# Nanobody substitutions against ribonuclease VapC

The target is ribonuclease VapC from Actinomycetota.

Target sequence: MAVVVLDSSVLIALLNTSDSHHKACKRFVENSNQSFKISVITLTEVLISPMREGAVVTRRIISALEKRFPDRVAVDEEIAMAAAKIRAHSNLVMPDSIISATALVHSATLVTCDATLAKKHPGAELIR

Starting nanobody, numbered sequentially along the chain: QVQLQESGGGSVQAGGSLKLSCAASGRNFIIEEMGWFRQAPGQDREFVATIAFYDIIKYADSVKGRFTISRDNAKNTGYLQMNSLKPEDTAVYYCAARVFSSVTGGPLKDYWGQGTQVTVSS

Here is the predicted structure of the unmutated complex.
Amino acid sequence: MAVVVLDSSVLIALLNTSDSHHKACKRFVENSNQSFKISVITLTEVLISPMREGAVVTRRIISALEKRFPDRVAVDEEIAMAAAKIRAHSNLVMPDSIISATALVHSATLVTCDATLAKKHPGAELIR
Amino acid sequence: QVQLQESGGGSVQAGGSLKLSCAASGRNFIIEEMGWFRQAPGQDREFVATIAFYDIIKYADSVKGRFTISRDNAKNTGYLQMNSLKPEDTAVYYCAARVFSSVTGGPLKDYWGQGTQVTVSS
């Protein structure tokens, strides 16, 4: 049973029933006995759109994420240094570099709907 | 199918050094992460060190500063340099690798070596 890190594309898909990946991501999360982690940077990415909409939507999303994905990973010095190395060698944008670093530092499988991230993080699981 | 072959174990006096090697063999595989675990008699298997893509390295607190993990990707071989060895480092050391297919990609699969004995006497 592997530990899994989910990126923002998976969380966004779960939160939006009309997202093209919604059913696949829901099936993955609901049928898994895996332990799920998310980076605190993933919270930043997921909350941008709700914060543009307003406080009520934002509170609803924060509450849902706290219930469903309570295991949050801070960006500590170890992850920050790993992210810098990953960015230097892969040219992933900084949020993706931090998420990739979080998965490698925690020996977790990275799961994403983003094909670019999956190509640049060897061994990632791409939800299609 | 991937096989891991460990070498370099043995007996040494406290303060001494040993270097463990783990050679991975098989067809159509890529190592995402390679590492070392150890199990002393009567204890659970414990994490020692891992090295992943981009040379992302982790150590257990008990070995930081004394052990160095490395790898040679061309040879699919990992190494654990163990310096300043203590009697409490006595254990069977297992190599582990997390791999995926170079042809089909994921999913990741875990493979383990059979273990090599390291004994550190006072």

All structures and binding outcomes here are computed predictions, with no laboratory measurements behind them.

## Trial 1: Leu108His

Does Leu108His, in the binder's CDR3, make the predicted association less stable?

Yes, it becomes less stable. Leu108 rests against target Thr109, whereas the variant with the more polar histidine cannot be placed reliably, leaving the cause uncertain. The starting design remains the parent sequence.

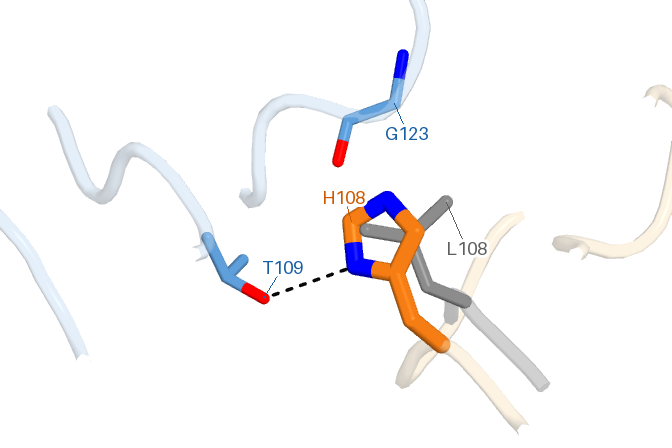
Leu108His near target Thr109 and Gly123, with the old side chain gray, the new one orange and target residues blue. Each close-up shows one of several predicted models, with close polar atoms joined by dashes; a bond that most other predictions lack is treated as absent in the text.

## Trial 2: Phe100Tyr

With Phe100Tyr in CDR3, is the binder predicted to become less sticky toward the target?

No, it becomes stickier. Both rings lie against target Pro122 and Gly123, so the added hydroxyl offers no obvious explanation. Elsewhere, binder Phe53, Tyr54 and Lys58 gain contact with target Ile86, Ser90 and Glu78, respectively, while hydrogen bonds to target Ser107 and Val105 and packing on Ala82 are lost. The benefit may come from this resettling. Tyr100 joins the parent sequence.

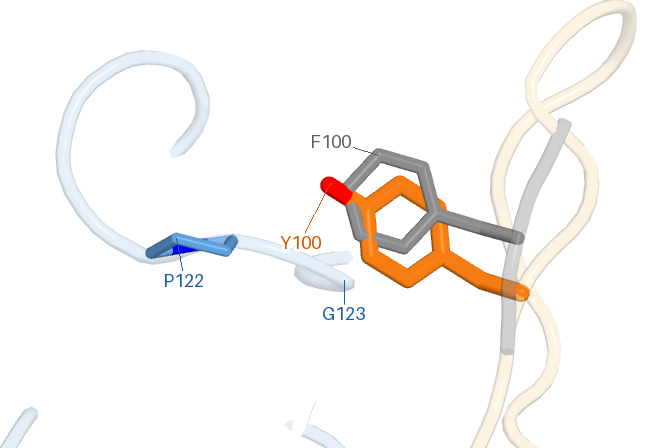
Phe100Tyr beside target Pro122 and Gly123.

## Trial 3: Leu108His

With Tyr100 in place, does Leu108His represent a predicted improvement in binding?

No, it is a regression. The histidine leaves target Thr109 for Ser107 and Ala108, hydrogen-bonding to the Ala108 backbone, and binder Tyr100 loses target Pro122. The new bond apparently does not repay the lost packing. The parent sequence keeps Leu108.

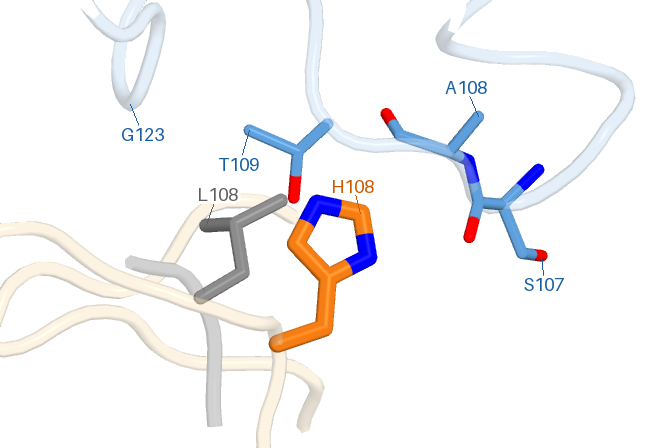
Leu108His with target Ser107, Ala108, Thr109 and Gly123.

## Trial 4: Phe53Met

If we swap in Phe53Met in CDR2, does the modelled binder hold onto the target any differently?

Yes, it loses much of its hold. Phe53 sits among target Ile86, Leu104, His121 and Pro122, and with methionine no dependable binding arrangement emerges. A flexible chain, although hydrophobic, probably covers this patch less well than a broad, rigid ring. Phe53 stays.

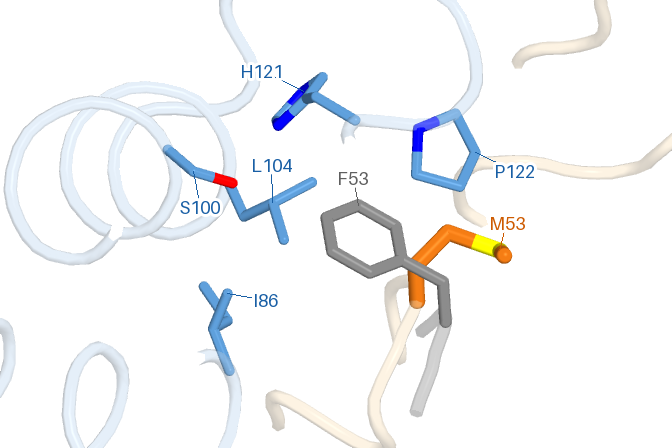
Phe53Met among target Ile86, Ser100, Leu104, His121 and Pro122.

## Trial 5: Leu108Phe

Is the Leu108Phe variant predicted to bind more tightly than the parent sequence?

No, less tightly. The phenylalanine lies against target Gly123 instead of Thr109. This suggests that extra hydrophobic bulk is no substitute for a good fit against the target's strand at Thr109. The substitution is dropped.

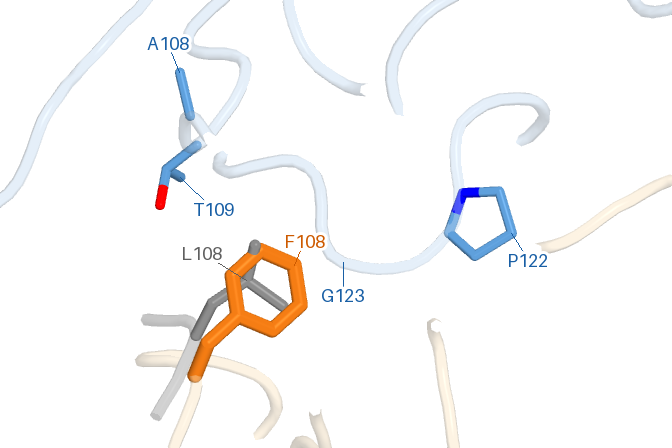
Leu108Phe with target Ala108, Thr109, Pro122 and Gly123.

## Trial 6: Asp55Glu and Tyr100Phe

Do Asp55Glu in CDR2 and Tyr100Phe in CDR3 make the computed association less stable?

Yes, far less stable. In the parent sequence, the Asp55 backbone hydrogen-bonds to target Lys85, and Tyr100 covers target Pro122 and Gly123. The variant's position is uncertain. Returning to phenylalanine undoes an earlier gain, and the longer glutamate might disturb CDR2, but their shares cannot be separated. Neither is kept.

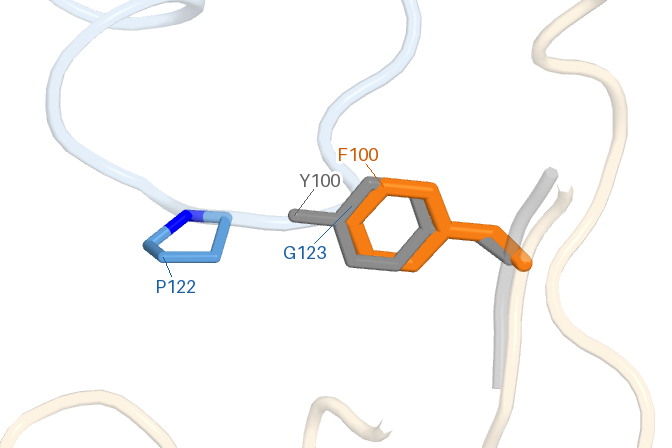
Tyr100Phe beside target Pro122 and Gly123, with the variant laid onto the earlier design's pose.

## Trial 7: Tyr100Leu

With Tyr100Leu, is the binder expected to become less sticky?

No, it is about equally sticky. Leucine keeps target Gly123 but gives up Pro122, which binder Ile30 now contacts. Binder Glu32 gains a hydrogen bond to target His121, while binder Lys58 leaves target Glu78. These exchanges may cancel out, so a ring at position 100 seems dispensable here. Tyr100 stays in the parent sequence.

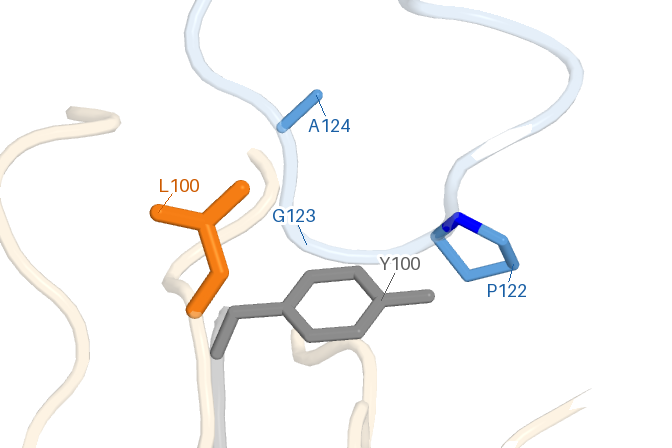
Tyr100Leu beside target Pro122, Gly123 and Ala124.

## Trial 8: Glu32Val and Leu108His

Does pairing Glu32Val in CDR1 with Leu108His improve predicted binding?

Yes, it is an improvement. Glu32 only grazes target Leu104, His121 and Pro122, and valine likewise just brushes Pro122 and Gly123. His108 now keeps the packing on target Thr109 and hydrogen-bonds to the Gly123 backbone. Binder Tyr100 and the Gly106 backbone both gain hydrogen bonds to target Glu125, and binder Ile56 regains target Ala82. The Lys58 contact with target Glu78 and the Tyr100 contact with Pro122 are listed as losses only in packing: Lys58 still pairs with Glu78 by charge.

Leu108His alone sets this same parent sequence back, so Glu32Val makes the difference, although it is not tested by itself. Removing a charge beside a largely nonpolar patch may let CDR3 settle differently. Both substitutions are carried forward.

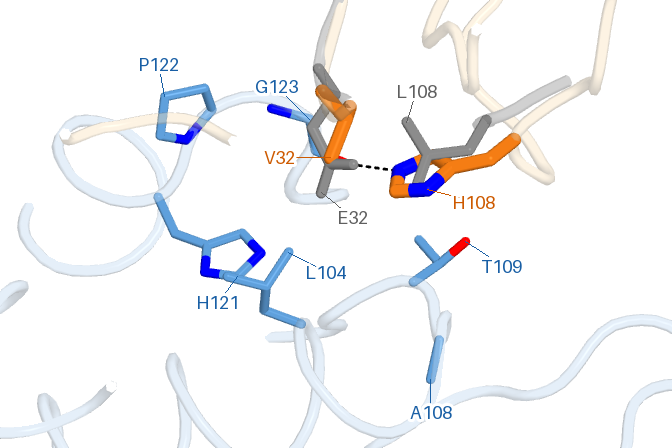
Leu108His and Glu32Val with target Leu104, Ala108, Thr109, His121, Pro122 and Gly123.

## Trial 9: Phe53Pro

If we swap in Phe53Pro, does the binder's predicted hold change?

Yes, it weakens greatly. Proline still meets target Leu104 and Pro122 but misses Ile86 and His121. Binder Ala52 loses target Leu104, and binder Lys58 loses its salt bridge to target Glu78. New hydrogen bonds to target Val105 and Ser107 do not compensate. As with methionine, the broad aromatic surface appears to be missed, and proline may also strain the loop. Phe53 is retained.

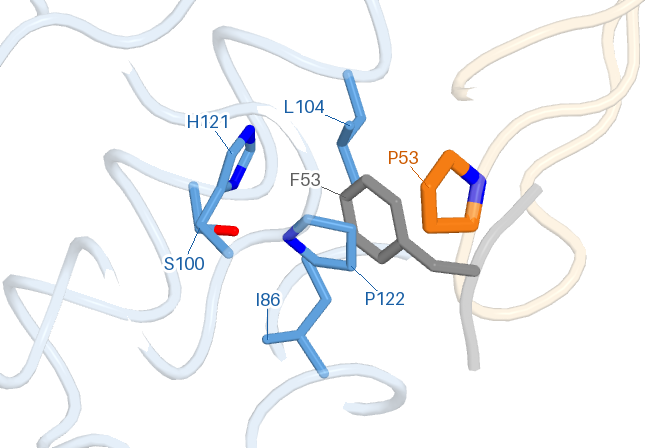
Phe53Pro among target Ile86, Ser100, Leu104, His121 and Pro122.

## Trial 10: His108Ala

Does the His108Ala variant bind more tightly than the parent sequence in the model?

No, much less tightly. Alanine scarcely reaches target Thr109 and has no side-chain group to bond with the Gly123 backbone. Binder Tyr100 also loses its hydrogen bond to target Glu125, suggesting that histidine supports neighboring contacts as well as its own. His108 stays.

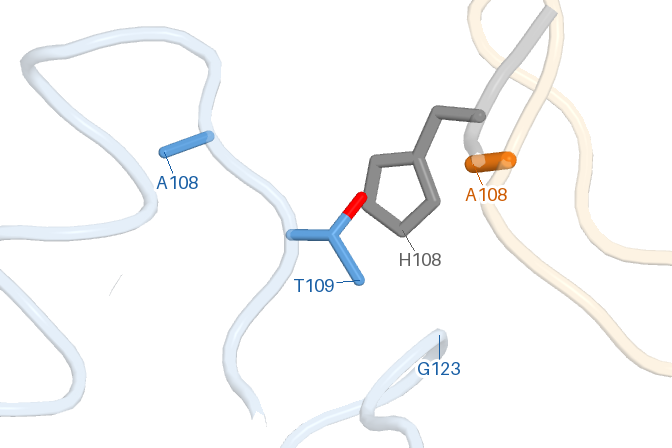
His108Ala with target Ala108, Thr109 and Gly123.

## Trial 11: Gly105Leu

Does Gly105Leu, in CDR3, make the predicted association less stable?

Yes, stability falls. Both residues merely skim target Glu125, and binder Ile56 loses target Ala82. The local contacts do not explain the decline, though the loop may need glycine's flexibility. The parent sequence is unchanged.

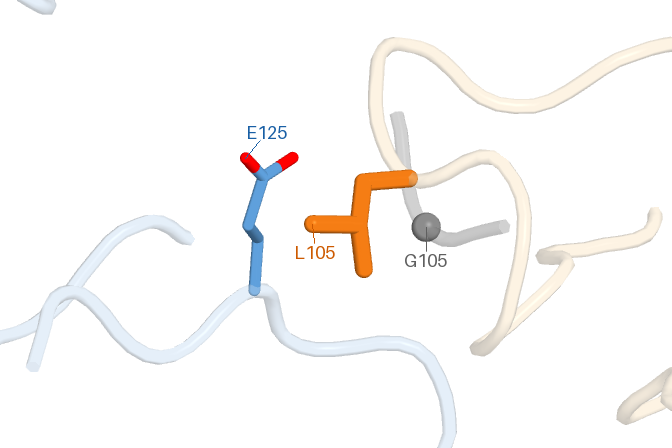
Gly105Leu near target Glu125.

## Trial 12: His108Tyr

With His108Tyr, is the modelled binder less sticky toward the target?

Yes, it is less sticky. Tyrosine hydrogen-bonds to the target's Pro122 backbone and lies against Gly123, but abandons Thr109. Binder Tyr100 and Gly106 lose their bonds to target Glu125, and binder Pro107 leaves target Ala2. Like phenylalanine earlier, this larger ring seems to fit poorly beside Thr109. It is not kept.

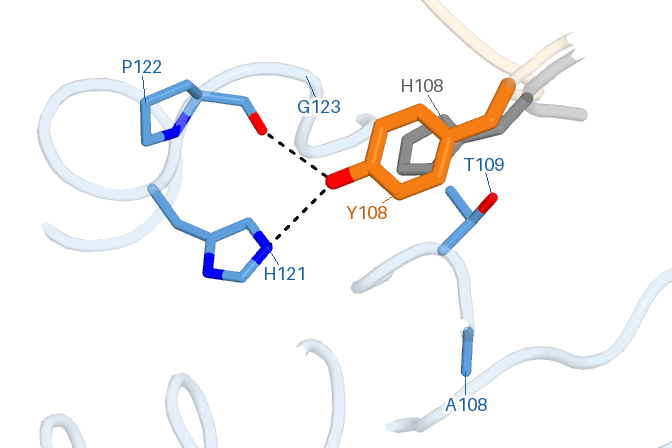
His108Tyr with target Ala108, Thr109, His121, Pro122 and Gly123.

## Trial 13: Phe53Gln and His108Thr

Do Phe53Gln and His108Thr together represent a predicted improvement?

No, they are a large regression, and no credible complex emerges. Glutamine replaces the ring that covers target Ile86 and Leu104 with a polar amide, while threonine is probably too short to span target Thr109 and Gly123. Either could be responsible, and both are discarded.

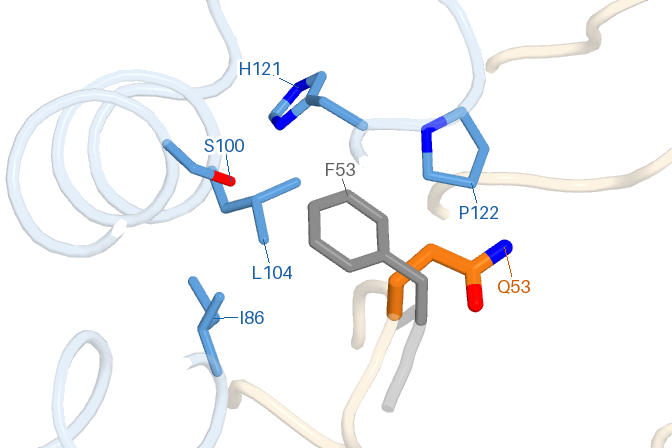
Phe53Gln among target Ile86, Ser100, Leu104, His121 and Pro122.

## Trial 14: Ile56Glu and Pro107Thr

If we swap in Ile56Glu in CDR2 and Pro107Thr in CDR3, is the binder expected to hold on any differently?

Yes, it holds on far more weakly. Ile56 nestles against target Ala82, Lys85, Ile86 and Leu104, and Pro107 touches target Ala2. The variant cannot be positioned with confidence. Burying a charge in that mostly nonpolar site is plausibly costly, but losing proline's rigidity could also matter. Neither substitution is kept.

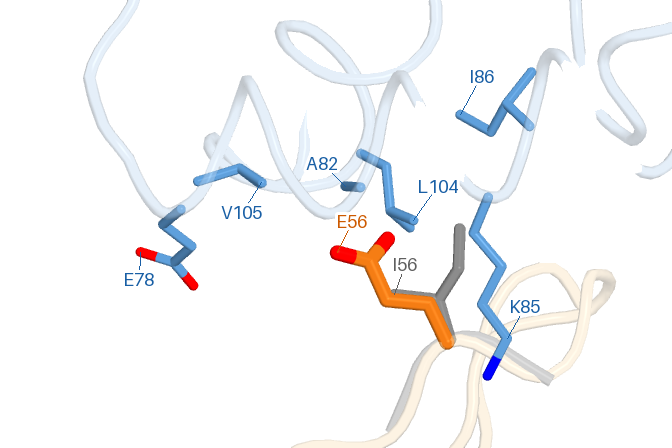
Ile56Glu near target Glu78, Ala82, Lys85, Ile86, Leu104 and Val105, with the variant laid onto the earlier design's pose.

## Trial 15: Tyr54Phe and Ile56Val

Is the variant with Tyr54Phe and Ile56Val, both in CDR2, predicted to bind more tightly than the parent sequence?

No, far less tightly, and its placement is unresolved. Tyr54 lies against target Ile86, His89 and Ser90 and hydrogen-bonds to the Lys120 backbone. Phenylalanine lacks the hydroxyl that probably makes this bond, while valine offers less surface than Ile56. The fit appears sensitive to small trims, though neither is isolated. Both are dropped.

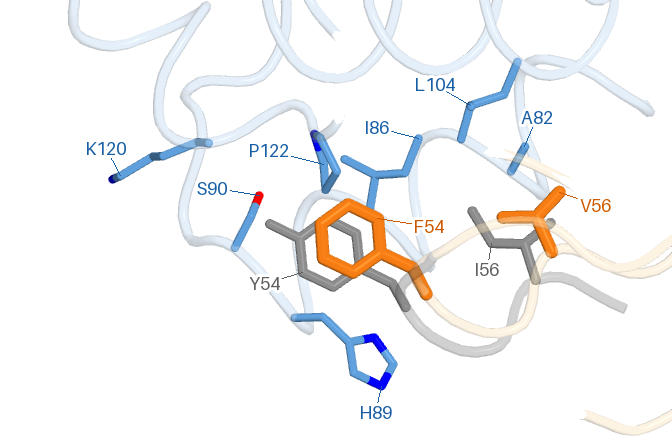
Tyr54Phe and Ile56Val with target Ala82, Ile86, His89, Ser90, Leu104, Lys120 and Pro122.

## What the predictions favor against VapC

The best design carries Glu32Val, Phe100Tyr and Leu108His. It is predicted to bind far better than the start, with moderate confidence in its modelled interface.

Final sequence: QVQLQESGGGSVQAGGSLKLSCAASGRNFIIVEMGWFRQAPGQDREFVATIAFYDIIKYADSVKGRFTISRDNAKNTGYLQMNSLKPEDTAVYYCAARVYSSVTGGPHKDYWGQGTQVTVSS

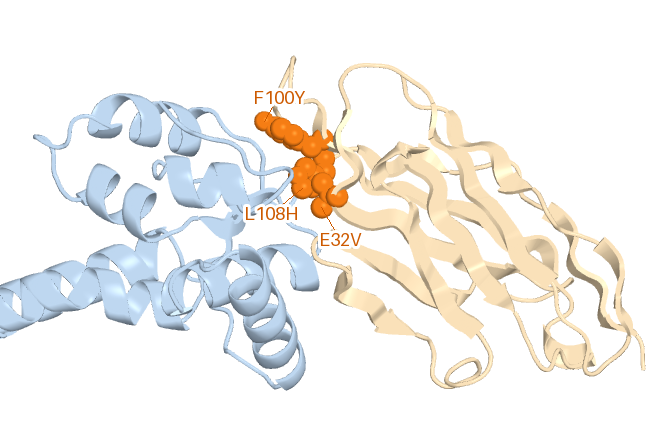
The final complex, with the target pale blue, the binder pale orange and side chains that differ from the start as orange spheres.

In CDR2, the predictions favor hydrophobic coverage of the target's helical surface around Ile86 and Leu104. The aromatic ring of Phe53 has the clearest support. Tyr54, with its hydrogen bond, and the bulky, nonpolar Ile56 also look worth keeping, although they are changed only in pairs. Alongside them, the Asp55 backbone bonds to target Lys85, and the positive Lys58 pairs with target Glu78.

In CDR3, they favor His108, which both packs against target Thr109 and bonds to the Gly123 backbone, but its advantage appears only with Val32 in CDR1. Tyr100 and the Gly106 backbone supply hydrogen bonds to target Glu125, though leucine does about as well at position 100 in an earlier background.

The predictions argue against losing the aromatic ring at binder position 53, putting alanine or a larger ring at 108, and replacing Gly105 with leucine. More tentatively, they discourage trimming Tyr54 or Ile56, or placing a charge at 56.